# Editing a minibinder against CheW

The target is the bacterial chemotaxis protein CheW.

Target sequence: MPVDRQFCTFLLAGHHFGVDVTSVQEIIRAQEMTRVPLTAPVVRGLINLRGQIVTALDLRRRLGLPDRPDGDPPVNVVVRTDDGAVSLLVDEIGDVLDVPESAFEQSPETLTGPARGLIRGAYKLDGRLLLILDTDRTVDLADARAPD

Starting binder: MSYKEIIEKFKEESKNEEFSEFFEYLVELFRQDPNRNAIKAFELVAKYMSPDFAELLRKFIKDLEEAR

Here is the predicted structure of the unmutated complex.
Amino acid sequence: MPVDRQFCTFLLAGHHFGVDVTSVQEIIRAQEMTRVPLTAPVVRGLINLRGQIVTALDLRRRLGLPDRPDGDPPVNVVVRTDDGAVSLLVDEIGDVLDVPESAFEQSPETLTGPARGLIRGAYKLDGRLLLILDTDRTVDLADARAPD
Amino acid sequence: MSYKEIIEKFKEESKNEEFSEFFEYLVELFRQDPNRNAIKAFELVAKYMSPDFAELLRKFIKDLEEAR
């Protein structure tokens, strides 16, 4: 009966993704954001969560997925990372899923572009694929930061 | 130096009107923020900027703190 891993799941462009549930600080509906100029396009802005300022990242853009269609505000999945708390903007929230570690598989070879380095692996669940996001790599925008 | 003069100084240095609006937003946060949340916002944002703009932002914060 012990479950090896729990994931908070969500949708992006029709695909199912998950993050370790213990990394999730909170999930919030759309929030007003303050735009930050001259940052990578992945950076959508800053959100003030009761005095905690978090950077909001456009997860579709981070993963190389098409931009969201007009009209629907994203959901904020606020995650704790090695570099502090960050909001990941996703399309829709899914269930928390319990999966056995033995069902873990390496990332699909069909992953290309930016997503390839950001997915730790996958679980096959009921005819769909759950892609596990590496949150620390996701928030590390090395291409957008200056090298030393 | 007044907050307005500080904003104009950095608007000229950046040569970018988007910075003027952002700097005004940060001044407003700074005025209403006894816990210095604007500084935390700068630290988070600087991770996603080029070194030149991150340095410009840090100088802006320093001038705001000295203008108190």
């Amino acid at each position: 009966m012990p479950v090896d891993r729990q994931f908070c799941t969500f949708l992006l462009a029709g695909h199912h993704f998950g993050v370790d549930v213990t990394s999730v600080q909170e999930i919030i509906r759309a929030q007003e954001m303050t735009r930050v100029p001259l940052t990578a396009p992945v950076v959508r802005g800053l959100i003030n969560l009761r005095g905690q300022i978090v950077t909001a990242l456009d997860l579709r853009r981070r993963l190389g997925l098409p931009d969201r269609p007009d009209g629907d505000p994203p959901v904020n999945v606020v995650v704790r990372t090695d570099d502090g708390a960050v909001s990941l903007l996703v399309d829709e929230i899914g269930d928390v899923l319990d999966v056995p570690e033995s069902a873990f598989e390496q990332s699909p070879e069909t992953l290309t572009g930016p997503a390839r380095g950001l997915i730790r692996g996958a679980y096959k669940l009921d005819g769909r694929l759950l892609l596990i996001l590496d949150t620390d790599r996701t928030v590390d925008l090395a291409d957008a930061r200056a090298p030393d | 130096m007044s907050y307005k003069e500080i904003i104009e100084k950095f608007k000229e240095e950046s040569k970018n009107e988007e910075f003027s609006e952002f700097f005004e937003y940060l001044v407003e946060l700074f005025r209403q923020d006894p816990n210095r949340n604007a500084i935390k916002a700068f630290e988070l944002v600087a991770k996603y900027m080029s070194p030149d703009f991150a340095e410009l932002l840090r100088k802006f914060i320093k001038d705001l703190e000295e203008a108190r």

All structures and effects on binding described here come from computation, not experiment.

## Glu66Ala

Problem: Binder Glu66, in helix 4, has no stable target contact. What does alanine do here?

Solution: Predicted binding is essentially unchanged, so the baseline stays. Alanine makes no steady contact either, suggesting this position matters little.

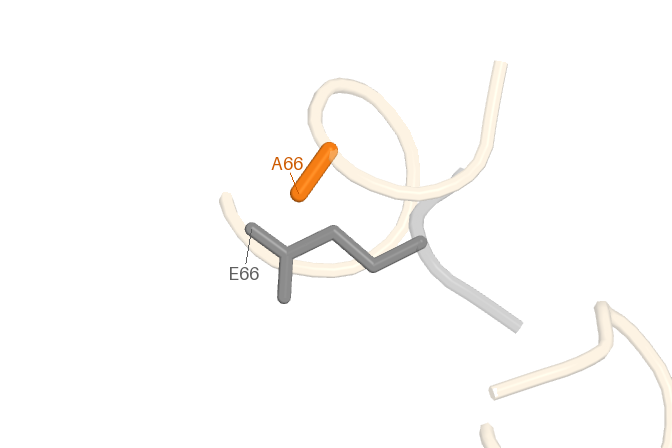
Glu66Ala has no target residue near enough to draw; close-ups show old side chains gray, new ones orange and target residues blue. Throughout, dashed lines are the polar contacts of just the one model drawn; the description keeps to bonds found in a majority of the models.

## Pro34Asp

Problem: Binder Pro34 sits in a loop with no lasting target contact. How does aspartate compare?

Solution: Computed binding holds level, and the edit is not kept. Asp34 also lacks steady contact. Binder Asn37 gains packing on target Gln52, while binder Phe19 leaves target Pro37.

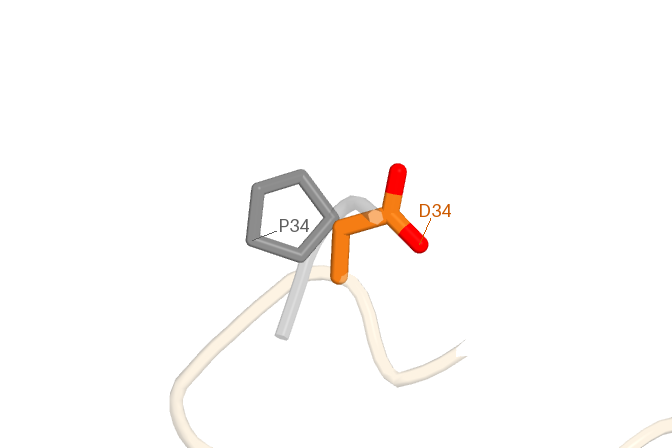
Pro34Asp, with the old binder overlaid on the new pose and no target residue near enough to draw.

## Phe19Trp

Problem: Binder Phe19, in helix 2, rests on target Pro37 and Leu38. What does a larger ring do?

Solution: The predicted effect is neutral, so phenylalanine stays. Tryptophan covers the same residues, and its extra area apparently adds little.

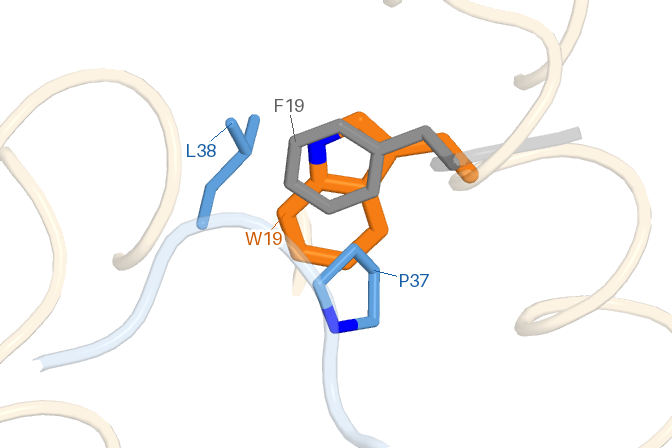
Phe19Trp beside target Pro37 and Leu38.

## Tyr25Asp

Problem: Binder Tyr25, in helix 2, packs against and hydrogen-bonds to target Thr34. What follows from a short, acidic replacement?

Solution: The edit is predicted to strengthen binding and enters the baseline. Asp25 still touches Thr34, without the hydrogen bond. Binder Leu29 now reaches target Thr34 and Leu46, and binder Gln32 hydrogen-bonds to target Asn48. Removing the ring may let the helix settle closer.

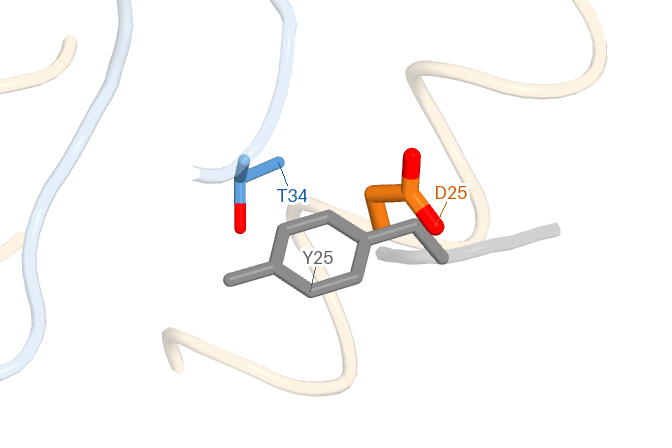
Tyr25Asp beside target Thr34.

## Glu18Asn, Asp25Asn and Gln32Arg

Problem: In binder helix 2, Glu18 touches target Pro37, Asp25 touches target Thr34, and Gln32 hydrogen-bonds to target Asn48. How does this more positively charged mutant fare?

Solution: Computed binding goes down, and the baseline stands. The mutant has no reliable pose, so contacts cannot explain the result or single out an edit.

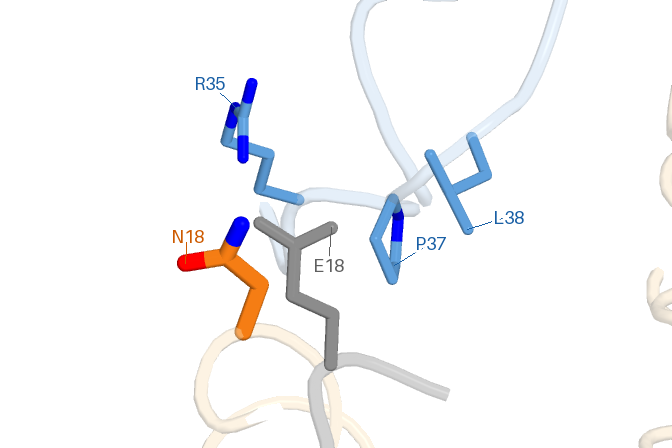
Glu18Asn with target Arg35, Pro37 and Leu38.

## Glu18Pro

Problem: Binder Glu18 lies against target Pro37. What happens with proline in its place?

Solution: Predicted binding is weaker, so glutamate stays. The pose is again uncertain. Proline lacks a backbone NH and may disturb helix 2; losing negative charge near target Arg35 could also matter.

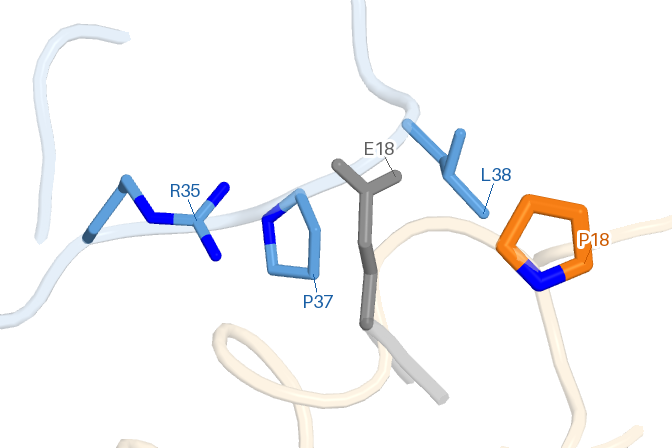
Glu18Pro overlaid on the earlier pose, with target Arg35, Pro37 and Leu38.

## Glu18Asp, Pro34Asp and Lys40Arg

Problem: Binder Glu18 touches target Pro37, binder Pro34 now meets target Gly51, and binder Lys40, in helix 3, grazes target Asp83. What do these edits do together?

Solution: Computed binding goes up sharply, and all three join the baseline. Asp18 only brushes Pro37. Binder Asp34 and Asn35 form backbone hydrogen bonds with target Gly51, while Arg40 packs on Asp83 and bonds to the target's Asp82 backbone. Better anchoring of the binder's loop may help, but no edit can be credited individually, and Pro34Asp alone was neutral on an earlier baseline.

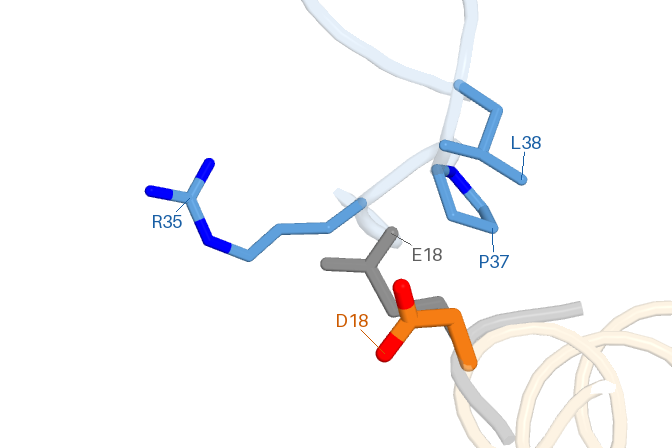
Glu18Asp with target Arg35, Pro37 and Leu38.

## Leu29Val, Asn35Tyr and Leu44Tyr

Problem: Binder Leu29 (helix 2) contacts target Thr34, Leu46 and Ile53; binder Asn35 (loop) meets target Gly51 and Gln52; binder Leu44 (helix 3) contacts target Thr55, Val86 and Val139. What does resizing them do?

Solution: The predicted effect is strongly negative, and the mutant is dropped. Val29 retains only Ile53, and Tyr35 loses steady contact. Tyr44 adds target Leu141 and a hydrogen bond to the Val139 backbone, but the losses around target Gly51 and Leu46 probably outweigh that.

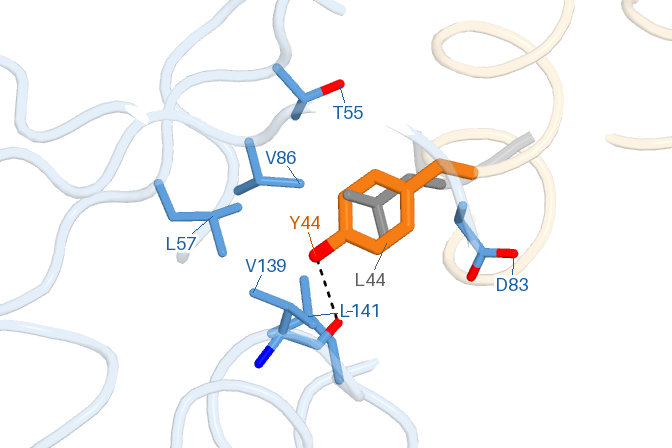
Leu44Tyr among target Thr55, Leu57, Asp83, Val86, Val139 and Leu141.

## Leu29Asp, Arg40Trp and Phe53Thr

Problem: Binder Leu29 covers target Thr34, Leu46 and Ile53; binder Arg40 engages target Asp82 and Asp83; binder Phe53 (helix 4) touches target Leu38. How do these replacements compare?

Solution: Predicted binding is much weaker, leaving the baseline in place. Asp29 loses steady contact, Trp40 shifts to target Asp83 and Gly84, and Thr53 still touches Leu38. A charge probably suits Leu29's largely nonpolar patch poorly, though the edits are not tested separately.

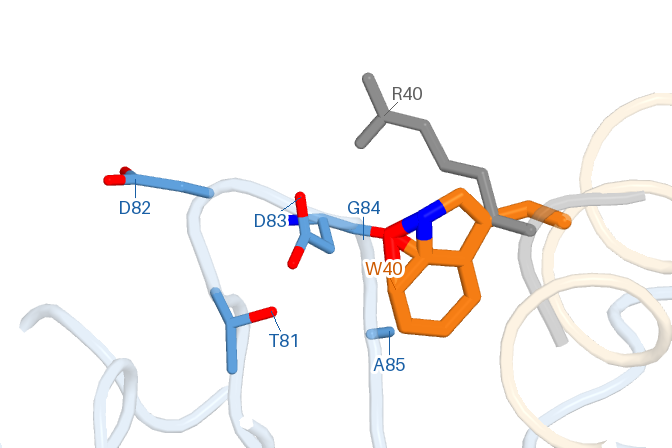
Arg40Trp beside the target stretch from Thr81 to Ala85.

## Leu44His

Problem: Binder Leu44 nestles against target Thr55, Val86 and Val139. What does histidine do there?

Solution: The edit is predicted to weaken binding and is set aside. His44 hydrogen-bonds to Thr55 but leaves both valines. The polar bond seems a poor trade for hydrophobic packing.

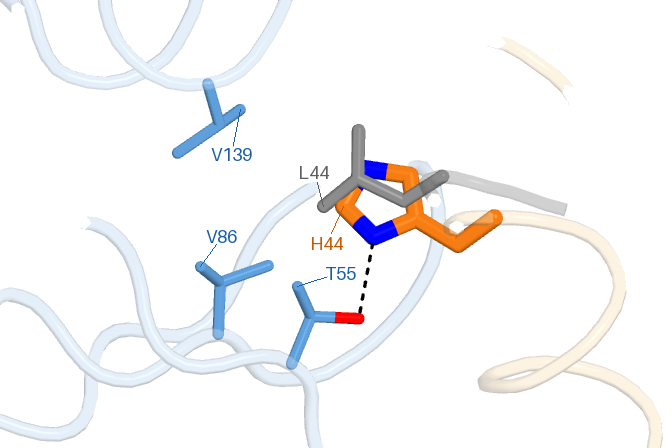
Leu44His with target Thr55, Val86 and Val139.

## Asp34Glu, Ala41Glu and Leu44Met

Problem: Binder Asp34 bonds to target Gly51; binder Ala41 (helix 3) lies along target Ile53, Val54 and Thr55; binder Leu44 meets target Thr55, Val86 and Val139. What do longer side chains bring?

Solution: Computed binding goes down, so none is kept. Glu34 preserves the Gly51 bond and Glu41 adds hydrogen bonding to Thr55, but Met44 merely grazes target Asp83. Lost packing at position 44 is a plausible, unisolated cause.

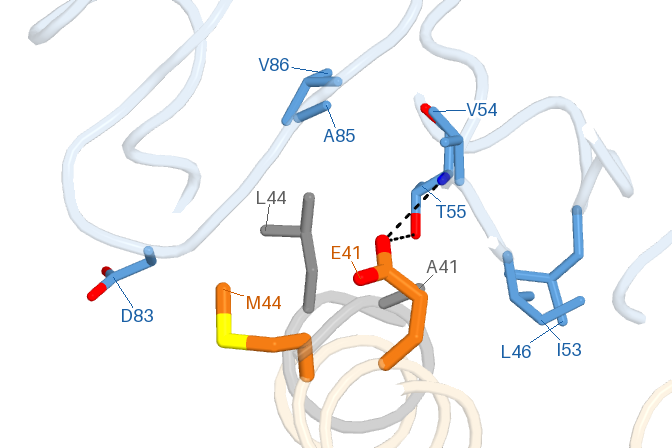
Ala41Glu and Leu44Met near target Leu46, Ile53, Val54, Thr55, Asp83, Ala85 and Val86.

## Asp33Tyr

Problem: Binder Asp33, in the loop, leans on target Ile53. What does an aromatic ring change?

Solution: Predicted binding is far weaker, and aspartate stays. Tyr33 contacts target Asn48 and Gly51 instead, while binder Asp34 and Asn35 lose their backbone bonds to Gly51. The ring likely displaces the loop.

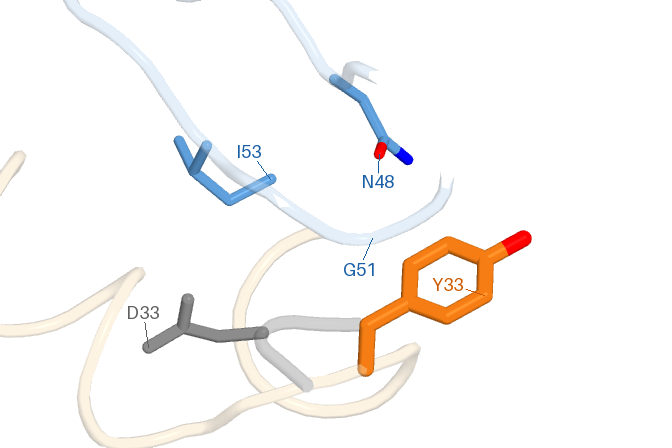
Asp33Tyr with target Asn48, Gly51 and Ile53.

## Val45Leu

Problem: Binder Val45, in helix 3, sits against target Val36 and Leu46. What does one more carbon do?

Solution: The predicted effect is negative, so valine remains. Leucine keeps both partners, but binder Ala41 loses target Val54 and Thr55, and binder Leu44 also loses Thr55. The added bulk may lift the helix off that strand.

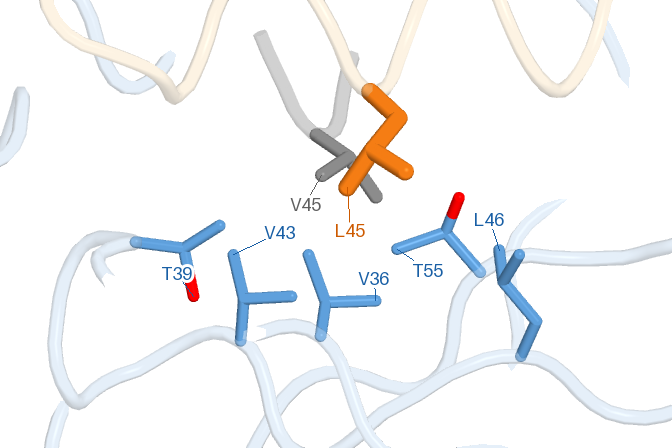
Val45Leu among target Val36, Thr39, Val43, Leu46 and Thr55.

## Phe22Tyr

Problem: Binder Phe22, in helix 2, packs against target Val36 and Pro37. What does adding a hydroxyl do?

Solution: Computed binding goes down steeply, and the baseline holds. Tyr22 keeps Pro37 and hydrogen-bonds to target Arg35 but leaves Val36. The hydroxyl may pull the ring out of its nonpolar seat.

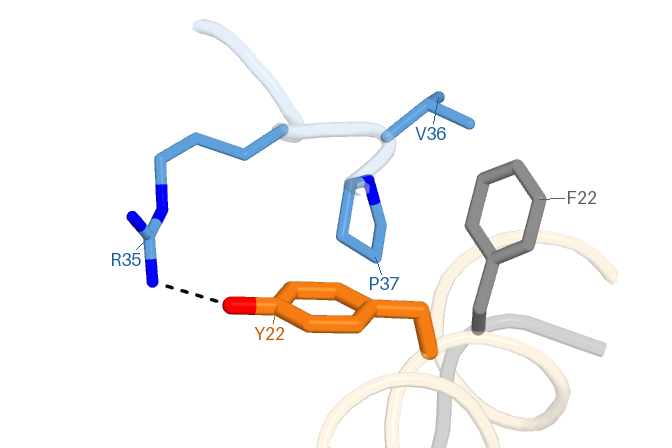
Phe22Tyr with target Arg35, Val36 and Pro37.

## Asn37Gly

Problem: Binder Asn37, in helix 3, touches target Gln52 and hydrogen-bonds to the backbones of target Ile53 and Ala85. What happens without its side chain?

Solution: The edit is predicted to weaken binding greatly and is discarded. Glycine only brushes Ile53, and the binder loop's bonds to target Gly51 disappear too. Asparagine probably positions this whole region.

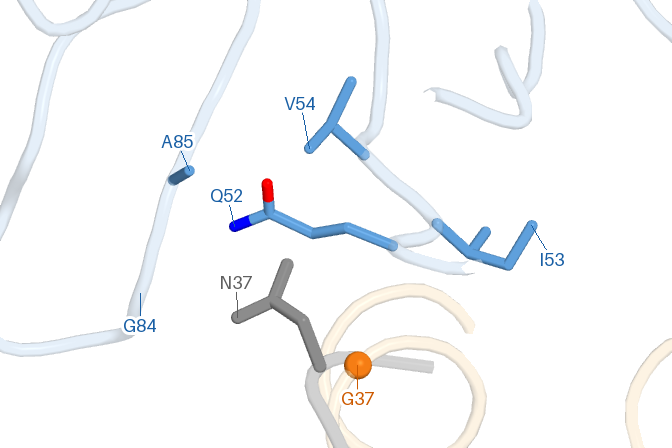
Asn37Gly with target Gln52, Ile53, Val54, Gly84 and Ala85.

## Tyr48Gly

Problem: Binder Tyr48, in helix 3, contacts target Ala40, Val42, Val43 and Leu141, with a backbone bond to Ala40. What happens without its side chain?

Solution: Predicted binding is stronger, and the edit joins the baseline. Gly48 keeps the Ala40 bond and adds backbone bonds to target Thr39 and Ala146. Binder Leu44 reaches target Leu141, and binder Val45 bonds to target Thr39. Removing the ring seemingly allows a closer approach.

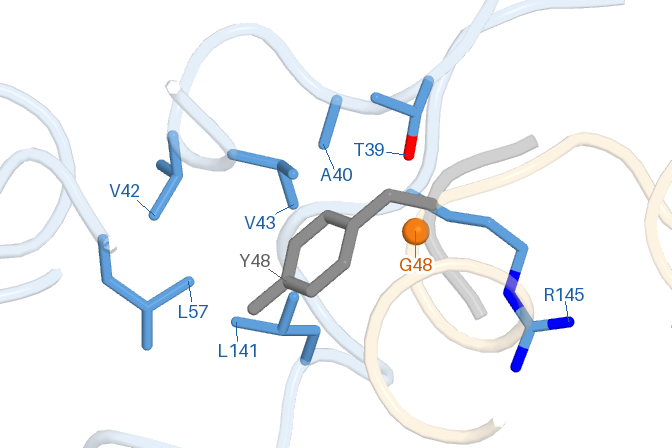
Tyr48Gly among target Thr39, Ala40, Val42, Val43, Leu57, Leu141 and Arg145.

## The final design

The best design carries Glu18Asp, Tyr25Asp, Pro34Asp, Lys40Arg and Tyr48Gly. Its predicted binding is far stronger than the starting binder's, with a confidently modelled interface.

Final binder: MSYKEIIEKFKEESKNEDFSEFFEDLVELFRQDDNRNAIRAFELVAKGMSPDFAELLRKFIKDLEEAR

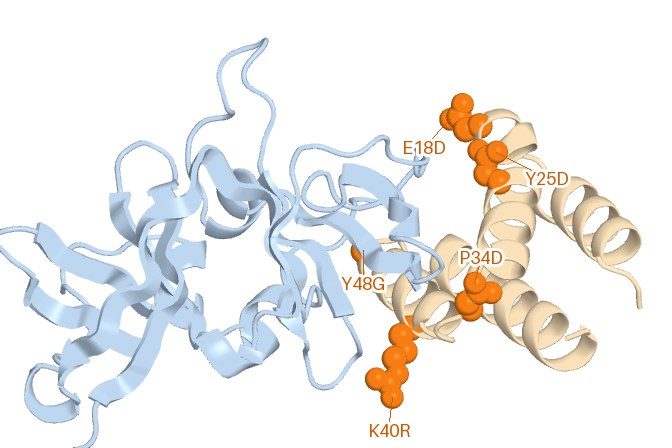
The final complex, with the target pale blue, the binder pale orange and changed side chains as orange spheres.

## What CheW wants from a binder

The predictions favor snug nonpolar packing: binder Phe22 on target Val36 and Pro37, binder Val45 on target Val36 and Leu46, and binder Leu44 by target Val86. Either tested aromatic suits binder position 19. Binder Leu29 and Arg40 look worth keeping, though they were changed only alongside other edits.

They also favor hydrogen bonds to the target's backbone, from binder Asn37 to target Ile53 and Ala85, and from binder positions 34 and 35 to target Gly51. Small residues do better than tyrosine at binder positions 25, 33 and 48.

The predictions argue against proline at binder position 18, glycine at 37, extra bulk at 45, and trading hydrophobic contact for a hydrogen bond at 22 or 44.